Antibody variants against a DNA packaging protein

The site on this DNA packaging protein posed a mixed chemical problem. Its helices and loops placed hydrophobic side chains close to acidic, basic and neutral polar ones. A binder covering such a surface has to bury the greasy parts while finding partners for the polar groups that it cuts off from water.

Target sequence: MSVTTEDLKRALRISHNEDDAMLSAYLLTAKQFVISAVDQTLTDENFGDDPRFDFAVSLLAQHWYINRGVDGATYVPDSVVSMIQQLRGVDYATGK

Starting antibody Fv: VH: QITLKESGPTLVKPTQTLTLTCTVSGFSLTDRRVHWIRQPPGKALEWLGVIRTKGYVSYNAAFMSRLTITKDNSKNQVVLTMNNMDPVDTATYYCARTAEQHTELAYWGQGTLVTVSS VL: DIQMTQSPSSLSASVGDRVTITCKASQDILIFVAWYQQKPGKAPKLLIYDGSNRFTGVPDRFSGSGYGTDFTFTISSLQPEDIATYFCQQDSGFPYTFGQGTKLEIK

Backbone model:
């Protein structure tokens, strides 16, 4: 299950389409960030239906969108770090 | 009580193959991954690799051409094999396990010094 | 590979002193640093994980902080039994990599 731009718009309560390209870019970047922080040899397929992965990606993308004009917004939210910590404890198969 | 213990030869000649066994107690190898780390005398620790619960291995690229890690879940044993030993491979070899639901190395064996010399 | 640059390489301090050791990672590792104590002839002992969390049974004089690339390990009041070498380690990605260590002596 992957987080979509529409999922992100619902979470952010966005009713317009003017930021769709930006939201899609944040979503893609957040996905790549979380994967790399867990294990750089994995892809999103390794996480399957793990809701912690989807939650981390969604929260991080929301965080970047909300803070997109703020220089100090480079910190990863504590809730995202907590999800990454839990995902790192999972023994994913690297060779699929 | 969680324990890990390394066993094997303490002296190996250059070009020979080293085989070390890590015997674990207090947990199942089906539940936890085990890492191998070495420490050359007076130098920093070097991570060698990890064998996961399902048997998949991630190796340090610097060693992977001559390194094999295997396990036998029923014997509670993890085996390190390193081919073509050289005097620079002289080190204390440790096996280690992570803490519960974490990636840090909380439980270490006592280590075994392997000397590689003529 | 992620390099961990630890400083200082050696340190001499008195009982009761505050001791600070630093590590710099060659890339952003968020909070994923651990600190170990190693006494001669012994395996490393985990003291701090995830940057700031003390492992079970570790006295509260030991602490850690940092985020991103710069990490600090502190002993708030040095005790005689703290004579050891201390290492930082990143567990953000494989291969795990370690600092060269700081040899701590009491004068």
């Amino acid at each position: 299950m992957s987080v979509t731009t529409e999922d992100l718009k619902r979470a952010l309560r966005i009713s317009h389409n003017e930021d769709d390209a930006m939201l899609s870019a944040y979503l893609l970047t957040a996905k790549q960030f979380v994967i790399s922080a867990v294990d750089q040899t994995l892809t999103d397929e390794n996480f399957g239906d793990d809701p912690r992965f989807d939650f981390a990606v969604s929260l991080l993308a929301q965080h970047w969108y909300i803070n997109r004009g703020v220089d100090g917004a480079t910190y990863v939210p504590d809730s995202v770090v907590s999800m990454i910590q839990q995902l790192r404890g999972v023994d994913y198969a690297t060779g699929k | 009580q969680i324990t890990l213990k390394e066993s094997g030869p303490t002296l190996v000649k250059p070009t020979q193959t080293l085989t070390l066994t890590c015997t674990v107690s207090g947990f199942s190898l089906t539940d936890r991954r085990v890492h191998w780390i070495r420490q050359p005398p007076g130098k920093a620790l070097e991570w060698l690799g990890v064998i996961r619960t399902k048997g998949y291995v991630s190796y340090n690229a610097a060693f992977m051409s001559r390194l094999t890690i295997t396990k036998d879940n029923s014997k509670n044993q993890v085996v390190l094999t390193m081919n073509n030993m050289d005097p620079v491979d002289t080190a204390t070899y440790y096996c280690a396990r992570t803490a519960e639901q974490h990636t840090e190395l909380a439980y270490w064996g006592q280590g075994t010094l392997v000397t590689v010399s003529s | 590979d992620i390099q961990m640059t630890q400083s200082p390489s050696s340190l001499s301090a008195s009982v009761g002193d505050r001791v600070t050791i630093t590590c710099k990672a060659s890339q952003d590792i968020l909070i994923f640093v651990a600190w170990y104590q190693q006494k001669p002839g012994k395996a490393p002992k985990l003291l701090i994980y995830d940057g700031s969390n003390r492992f079970t049974g570790v006295p509260d004089r030991f602490s850690g902080s940092g985020y991103g690339t710069d990490f600090t390990f502190t002993i708030s009041s040095l005790q005689p039994e703290d004579i050891a070498t201390y290492f930082c380690q990143q567990d953000s990605g494989f291969p795990y990599t370690f600092g060269q260590g700081t040899k701590l002596e009491i004068k």

All structures and outcomes here came from computational prediction, and no binding was measured. Antibody residues are marked heavy or light and numbered sequentially along each chain. Each design was made from the current lead, the best sequence up to that point. The starting Fv had no reliably predicted position on the target.

Following light I31→F, the complex showed impaired binding in the prediction. The substitution exchanged a branched aliphatic side chain in CDR-L1 for a larger aromatic ring. Neither version could be placed on the target with confidence, so contacts offered no explanation. The starting sequence remained the current lead.

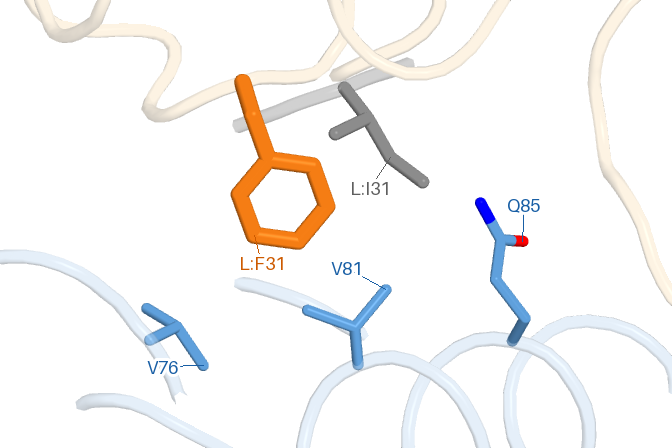
Light I31→F near target V76, V81 and Q85, with the old side chain in gray, the new one in orange and target residues in blue. In every panel, a dashed line is a polar contact in that particular model; only those that persist from model to model count as bonds in the text.

The light F32→L variant seemed, as modelled, to bind less strongly than the current lead. Leucine kept this CDR-L1 position hydrophobic but gave up the broad, flat ring. That suggested hydrophobicity alone was not enough here, although the placement was too uncertain to identify a lost contact.

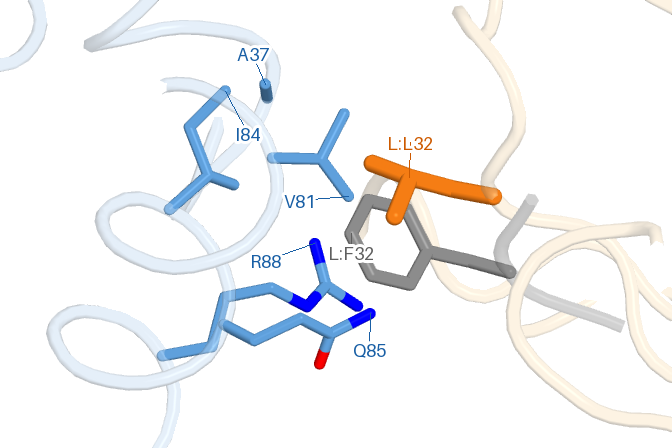
Light F32→L with target A37, V81, I84, Q85 and R88.

What heavy Y56→L + light L30→Y produced was weaker predicted binding. The pair removed a phenol ring from CDR-H2 and added one to CDR-L1. The binding geometry stayed unresolved, and the loss could not be assigned to either substitution. Neither was kept.

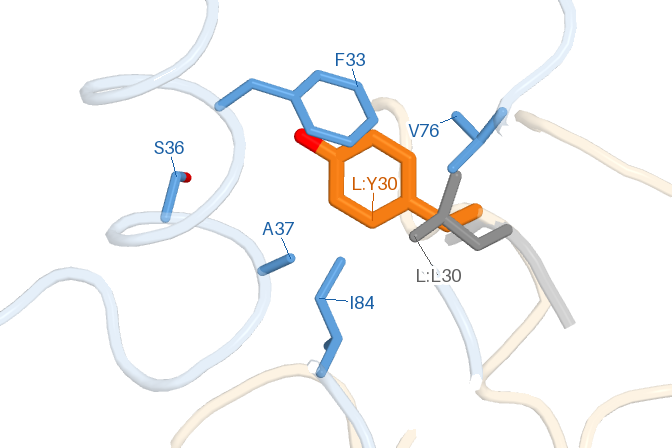
Light L30→Y with target F33, S36, A37, V76 and I84.

The heavy Y56→K + light F32→D variant was computed to bind less tightly than the current lead. Aromatic residues in CDR-H2 and CDR-L1 both became charged. Charges are costly to bury without a partner, but no dependable structure was available to show whether that cost applied at either position.

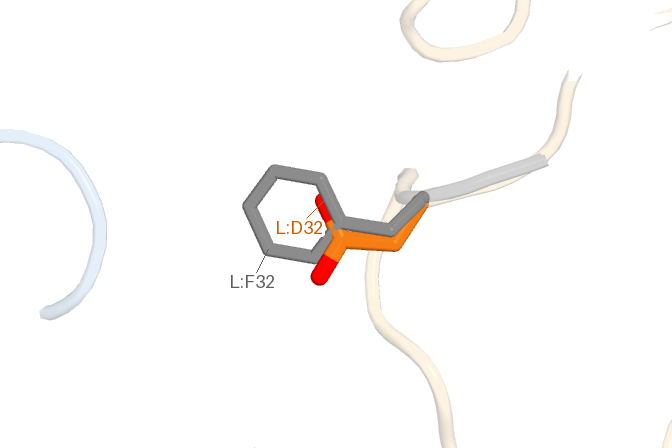
Light F32→D, with the old binder laid onto the new pose and no target residue close enough to draw.

Against the target, heavy R33→N made for a worse predicted binder. A long, positively charged side chain in CDR-H1 became a short, neutral amide. The charge or the reach may have mattered, though the antibody still had no settled orientation from which to judge. Arginine stayed.

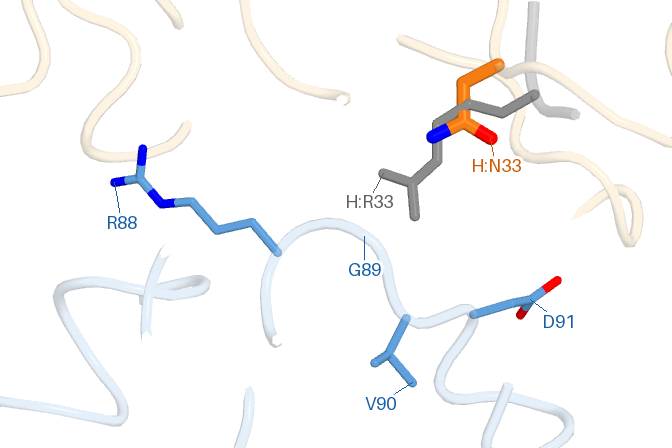
Heavy R33→N with target R88, G89, V90 and D91.

Following light F32→K + light D91→N, modelled binding was impaired. Together these added a positive charge to CDR-L1, removed its ring at that position, and neutralized an acid in CDR-L3. Their effects could not be separated or traced to contacts, and the starting sequence was still the current lead.

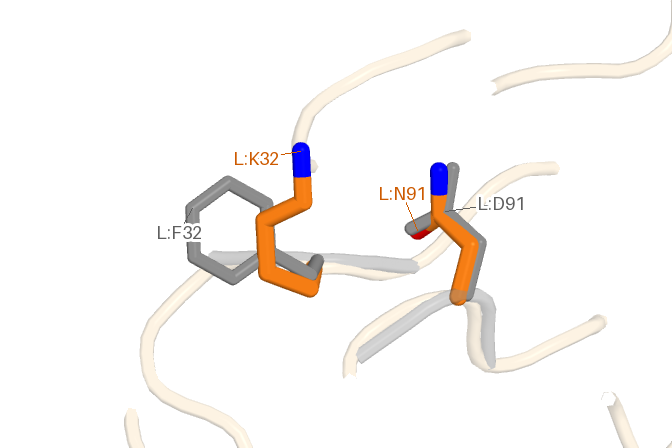
Light F32→K + light D91→N, with the old binder laid onto the new pose and no target residue within drawing distance.

It seemed from the prediction that the heavy S58→V variant bound more strongly than the current lead. The antibody now took up a well-defined position, with the new CDR-H2 valine resting against target T41. Threonine carries a methyl group as well as a hydroxyl, so a small nonpolar neighbor plausibly suited it better than serine had. The earlier uncertainty prevented a direct comparison of contacts. This design became the current lead.

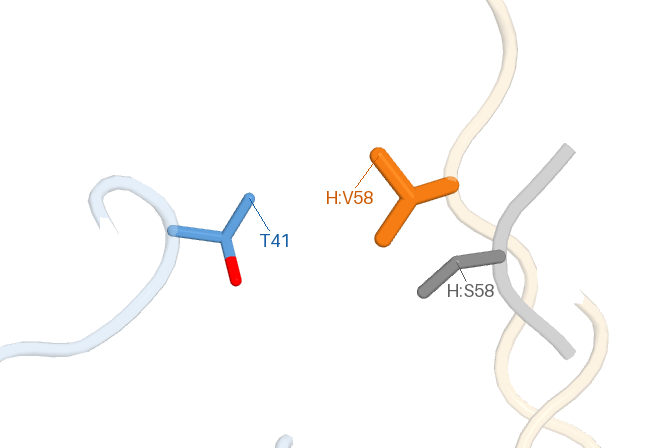
Heavy S58→V beside target T41.

What light D50→F produced was far weaker predicted binding. In the current lead, this CDR-L2 aspartate formed a hydrogen bond with target Q85. With phenylalanine, the complex could no longer be modelled reliably. The ring could not replace the carboxylate as a partner for the glutamine amide, and its bulk may also have crowded the interface. Aspartate was retained.

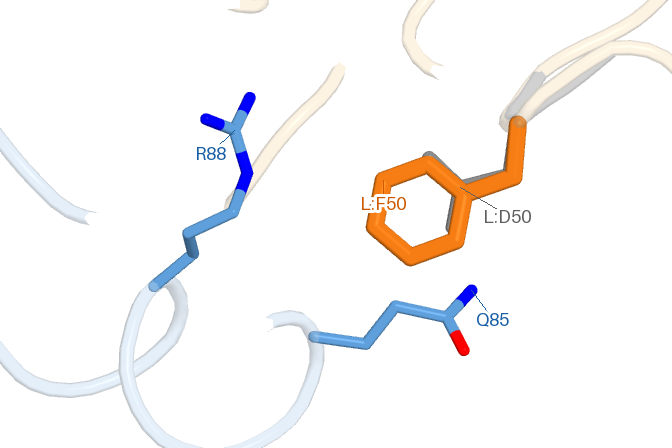
Light D50→F with target Q85 and R88, the variant laid onto the earlier design's pose.

The heavy T103→V variant was predicted to bind more tightly than the current lead. The CDR-H3 threonine had both hydrogen-bonded to target R88 and lain against it. Valine, nearly the same shape with a methyl in place of the hydroxyl, kept the packing and gave up the bond. A likely reading was that nonpolar contact with the long arginine side chain was worth more here than a hydrogen bond that water could also supply. The substitution was carried forward.

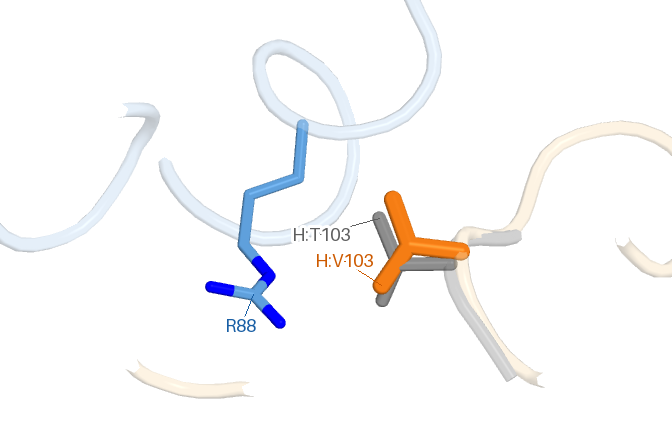
Heavy T103→V beside target R88.

Against the target, heavy R52→Y made for a better binder in the calculation. The CDR-H2 arginine had formed a salt bridge with target D39 and a hydrogen bond with target T41. Tyrosine instead hydrogen-bonded to target D39 and packed against it, while heavy R33 took up a salt bridge to that same aspartate. Heavy K54 also gained contact with target K96, and heavy Y56 with target T41, whereas heavy T53 lost its hydrogen bonds to target D91.

The acid at target D39 thus kept a charged partner and acquired an aromatic neighbor. The benefit may have come from this wider rearrangement as much as from the tyrosine itself. The design became the current lead.

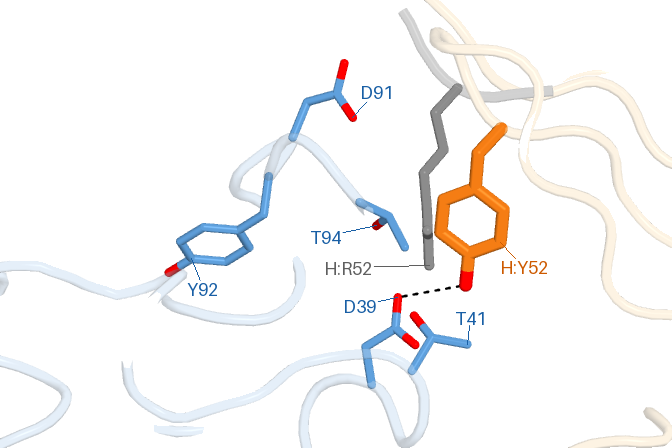
Heavy R52→Y with target D39, T41, D91, Y92 and T94.

Following light I31→D, the complex showed poorer computed binding. Isoleucine had lain across target V81 and Q85. Aspartate traded that packing for a hydrogen bond to target Q85, and new contacts appeared between light F32 and target A37 and between light D50 and target Q85. These apparently did not repay the loss of nonpolar cover on the valine, and isoleucine stayed.

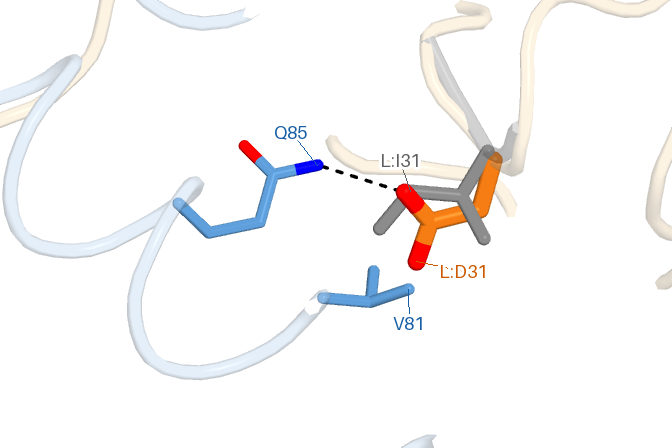
Light I31→D with target V81 and Q85.

The heavy Y56→H variant appeared in the model to bind less strongly than the current lead. Tyrosine had rested on target T41, but the smaller, more polar histidine met target T94 instead, and nearby heavy K54 lost its contact with target K96. The larger ring may have helped seat CDR-H2 against both target loops. This agreed with the earlier leucine and lysine designs, although each of those had carried a second substitution.

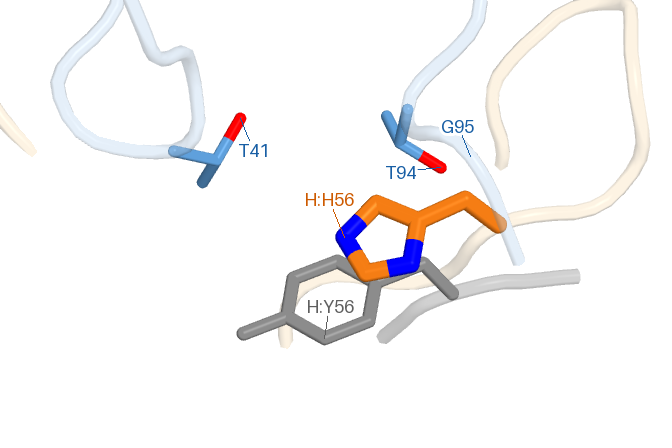
Heavy Y56→H with target T41, T94 and G95.

What heavy H102→G + light L30→I produced was tighter predicted binding. In CDR-H3, histidine had only grazed target R88 and G89, and glycine did the same. In CDR-L1, isoleucine kept leucine's contact with target F33 but lost the one with target V76. The gains lay elsewhere: heavy Q101 formed a hydrogen bond to the backbone of target Q85, heavy R33 settled against target G89, and light D50 packed against target Q85.

Glycine may have freed its loop to fit more closely, or isoleucine may have altered how the light chain sat. Neither was tested alone, so the credit belonged to the pair, and both entered the current lead.

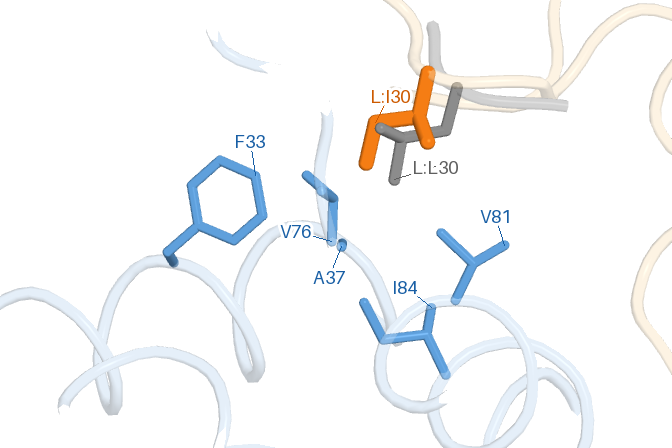
Light L30→I with target F33, A37, V76, V81 and I84.

Light I31→P made for a worse modelled binder against the target. Proline still touched target V81 but no longer reached target Q85, and heavy Q101 lost its hydrogen bond to that glutamine's backbone. Proline also restricts the shape of a loop. Taken with the phenylalanine and aspartate results, this suggested that the position suited a medium-sized aliphatic side chain able to span both target residues.

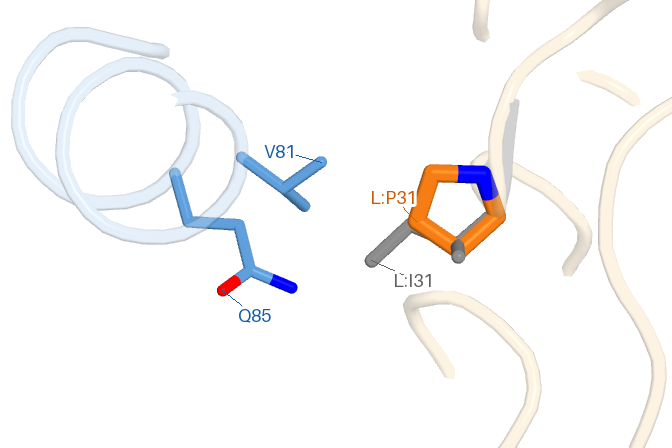
Light I31→P with target V81 and Q85.

Following light S92→W, predicted binding was essentially unchanged. The CDR-L3 serine had made only glancing contact with target S36 and R88, whereas tryptophan lay against target F33 and A37. The contacts did not explain why this added packing brought no benefit. The current lead kept serine.

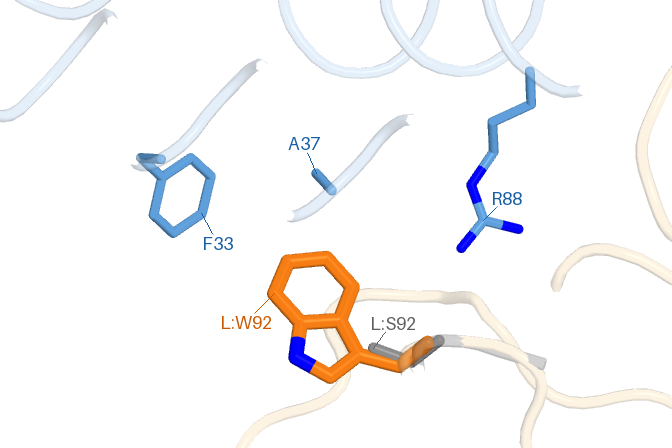
Light S92→W with target F33, A37 and R88.

It seemed that the light F94→Y variant, as computed, bound about as strongly as the current lead. This CDR-L3 residue hydrogen-bonded to target Q40 through its backbone, an interaction open to either side chain. Tyrosine preserved it and added packing against target Q40 and T41 without a clear gain, so phenylalanine was retained.

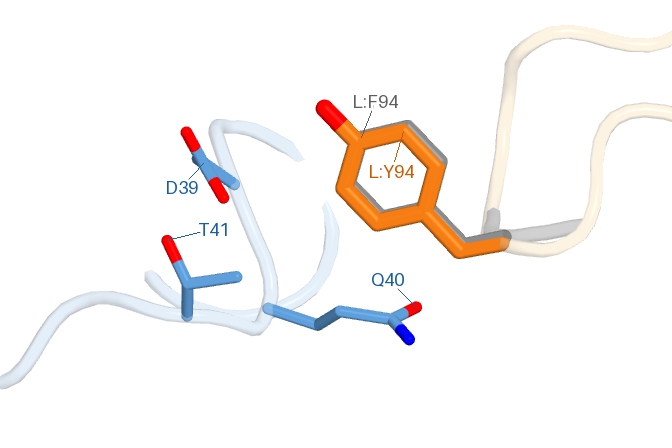
Light F94→Y with target D39, Q40 and T41.

What light F32→M produced was weaker binding in the model. Phenylalanine had contacted target I84, Q85 and R88. Methionine kept target R88 and picked up target A37, but let go of target I84 and Q85. A rigid, flat ring probably covered this helix end better than a flexible chain, a reading consistent with the leucine result and with the paired designs that had put aspartate or lysine here. The substitution was not kept.

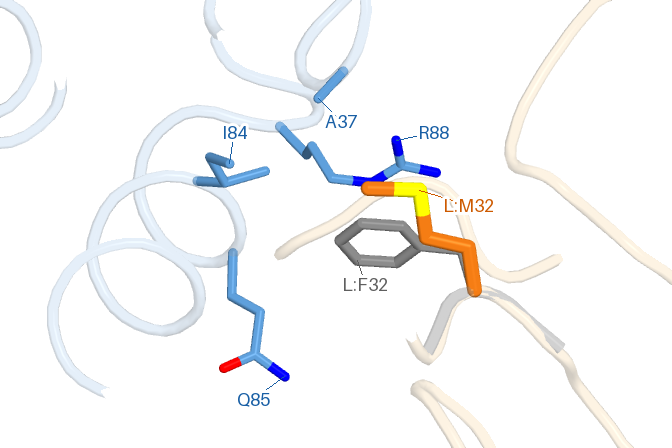
Light F32→M with target A37, I84, Q85 and R88.

The best design overall carried heavy R52→Y + heavy S58→V + heavy H102→G + heavy T103→V + light L30→I. It was predicted to bind far better than the starting Fv, and its interface was modelled with confidence.

Final sequence: VH: QITLKESGPTLVKPTQTLTLTCTVSGFSLTDRRVHWIRQPPGKALEWLGVIYTKGYVVYNAAFMSRLTITKDNSKNQVVLTMNNMDPVDTATYYCARTAEQGVELAYWGQGTLVTVSS VL: DIQMTQSPSSLSASVGDRVTITCKASQDIIIFVAWYQQKPGKAPKLLIYDGSNRFTGVPDRFSGSGYGTDFTFTISSLQPEDIATYFCQQDSGFPYTFGQGTKLEIK

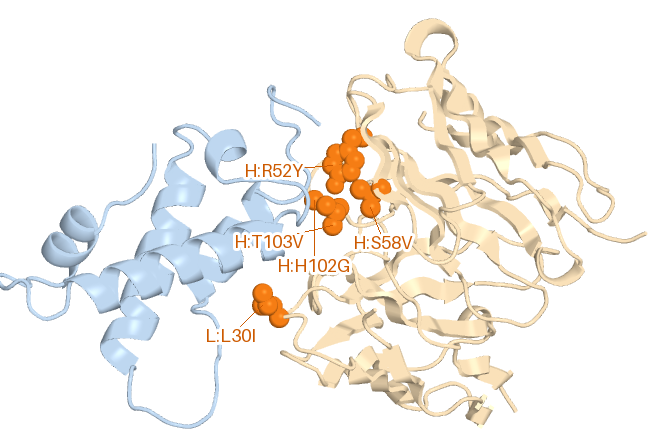
The whole final complex, with the target in pale blue, the binder in pale orange and side chains that differ from the start as orange spheres.

On the target's helices, the predictions favored fitted hydrophobic side chains: light I30 against target F33, light I31 across target V81 and Q85, and the ring of light F32 over target I84, Q85 and R88. Polar partners surrounded this patch. Light D50 hydrogen-bonded to target Q85, and heavy Q101 to the backbone of target Q85, Q86 and R88. Target R88 was served by both an acid, light D91, and a nonpolar neighbor, heavy V103. Framework residue light Y67 extended the interface to target Y75 and the backbone of target V76, though it was never varied.

On the target's loops, the predictions favored a positive charge flanked by aromatic rings. Heavy R33 bridged target D39 and D91, heavy Y52 engaged target D39 and K96, and heavy Y56 lay against target T41 and K96. Heavy T53 packed against target D91, while the backbones of heavy K54 and light F94 bonded to target K96 and Q40, respectively. Valine was preferred to serine at heavy position 58, although its contact with target T41 was not among those of the final model. Heavy G102 and light I30 were supported only as a pair.

The predictions argued most strongly against replacing light D50 with a bulky hydrophobic ring. They also disfavored an acid, an aromatic ring or proline at light I31, loss of the ring at light F32, a short neutral residue at heavy R33, and histidine at heavy Y56. Added bulk at light S92 or light F94 was tolerated, but the extra contact brought no expected gain in binding.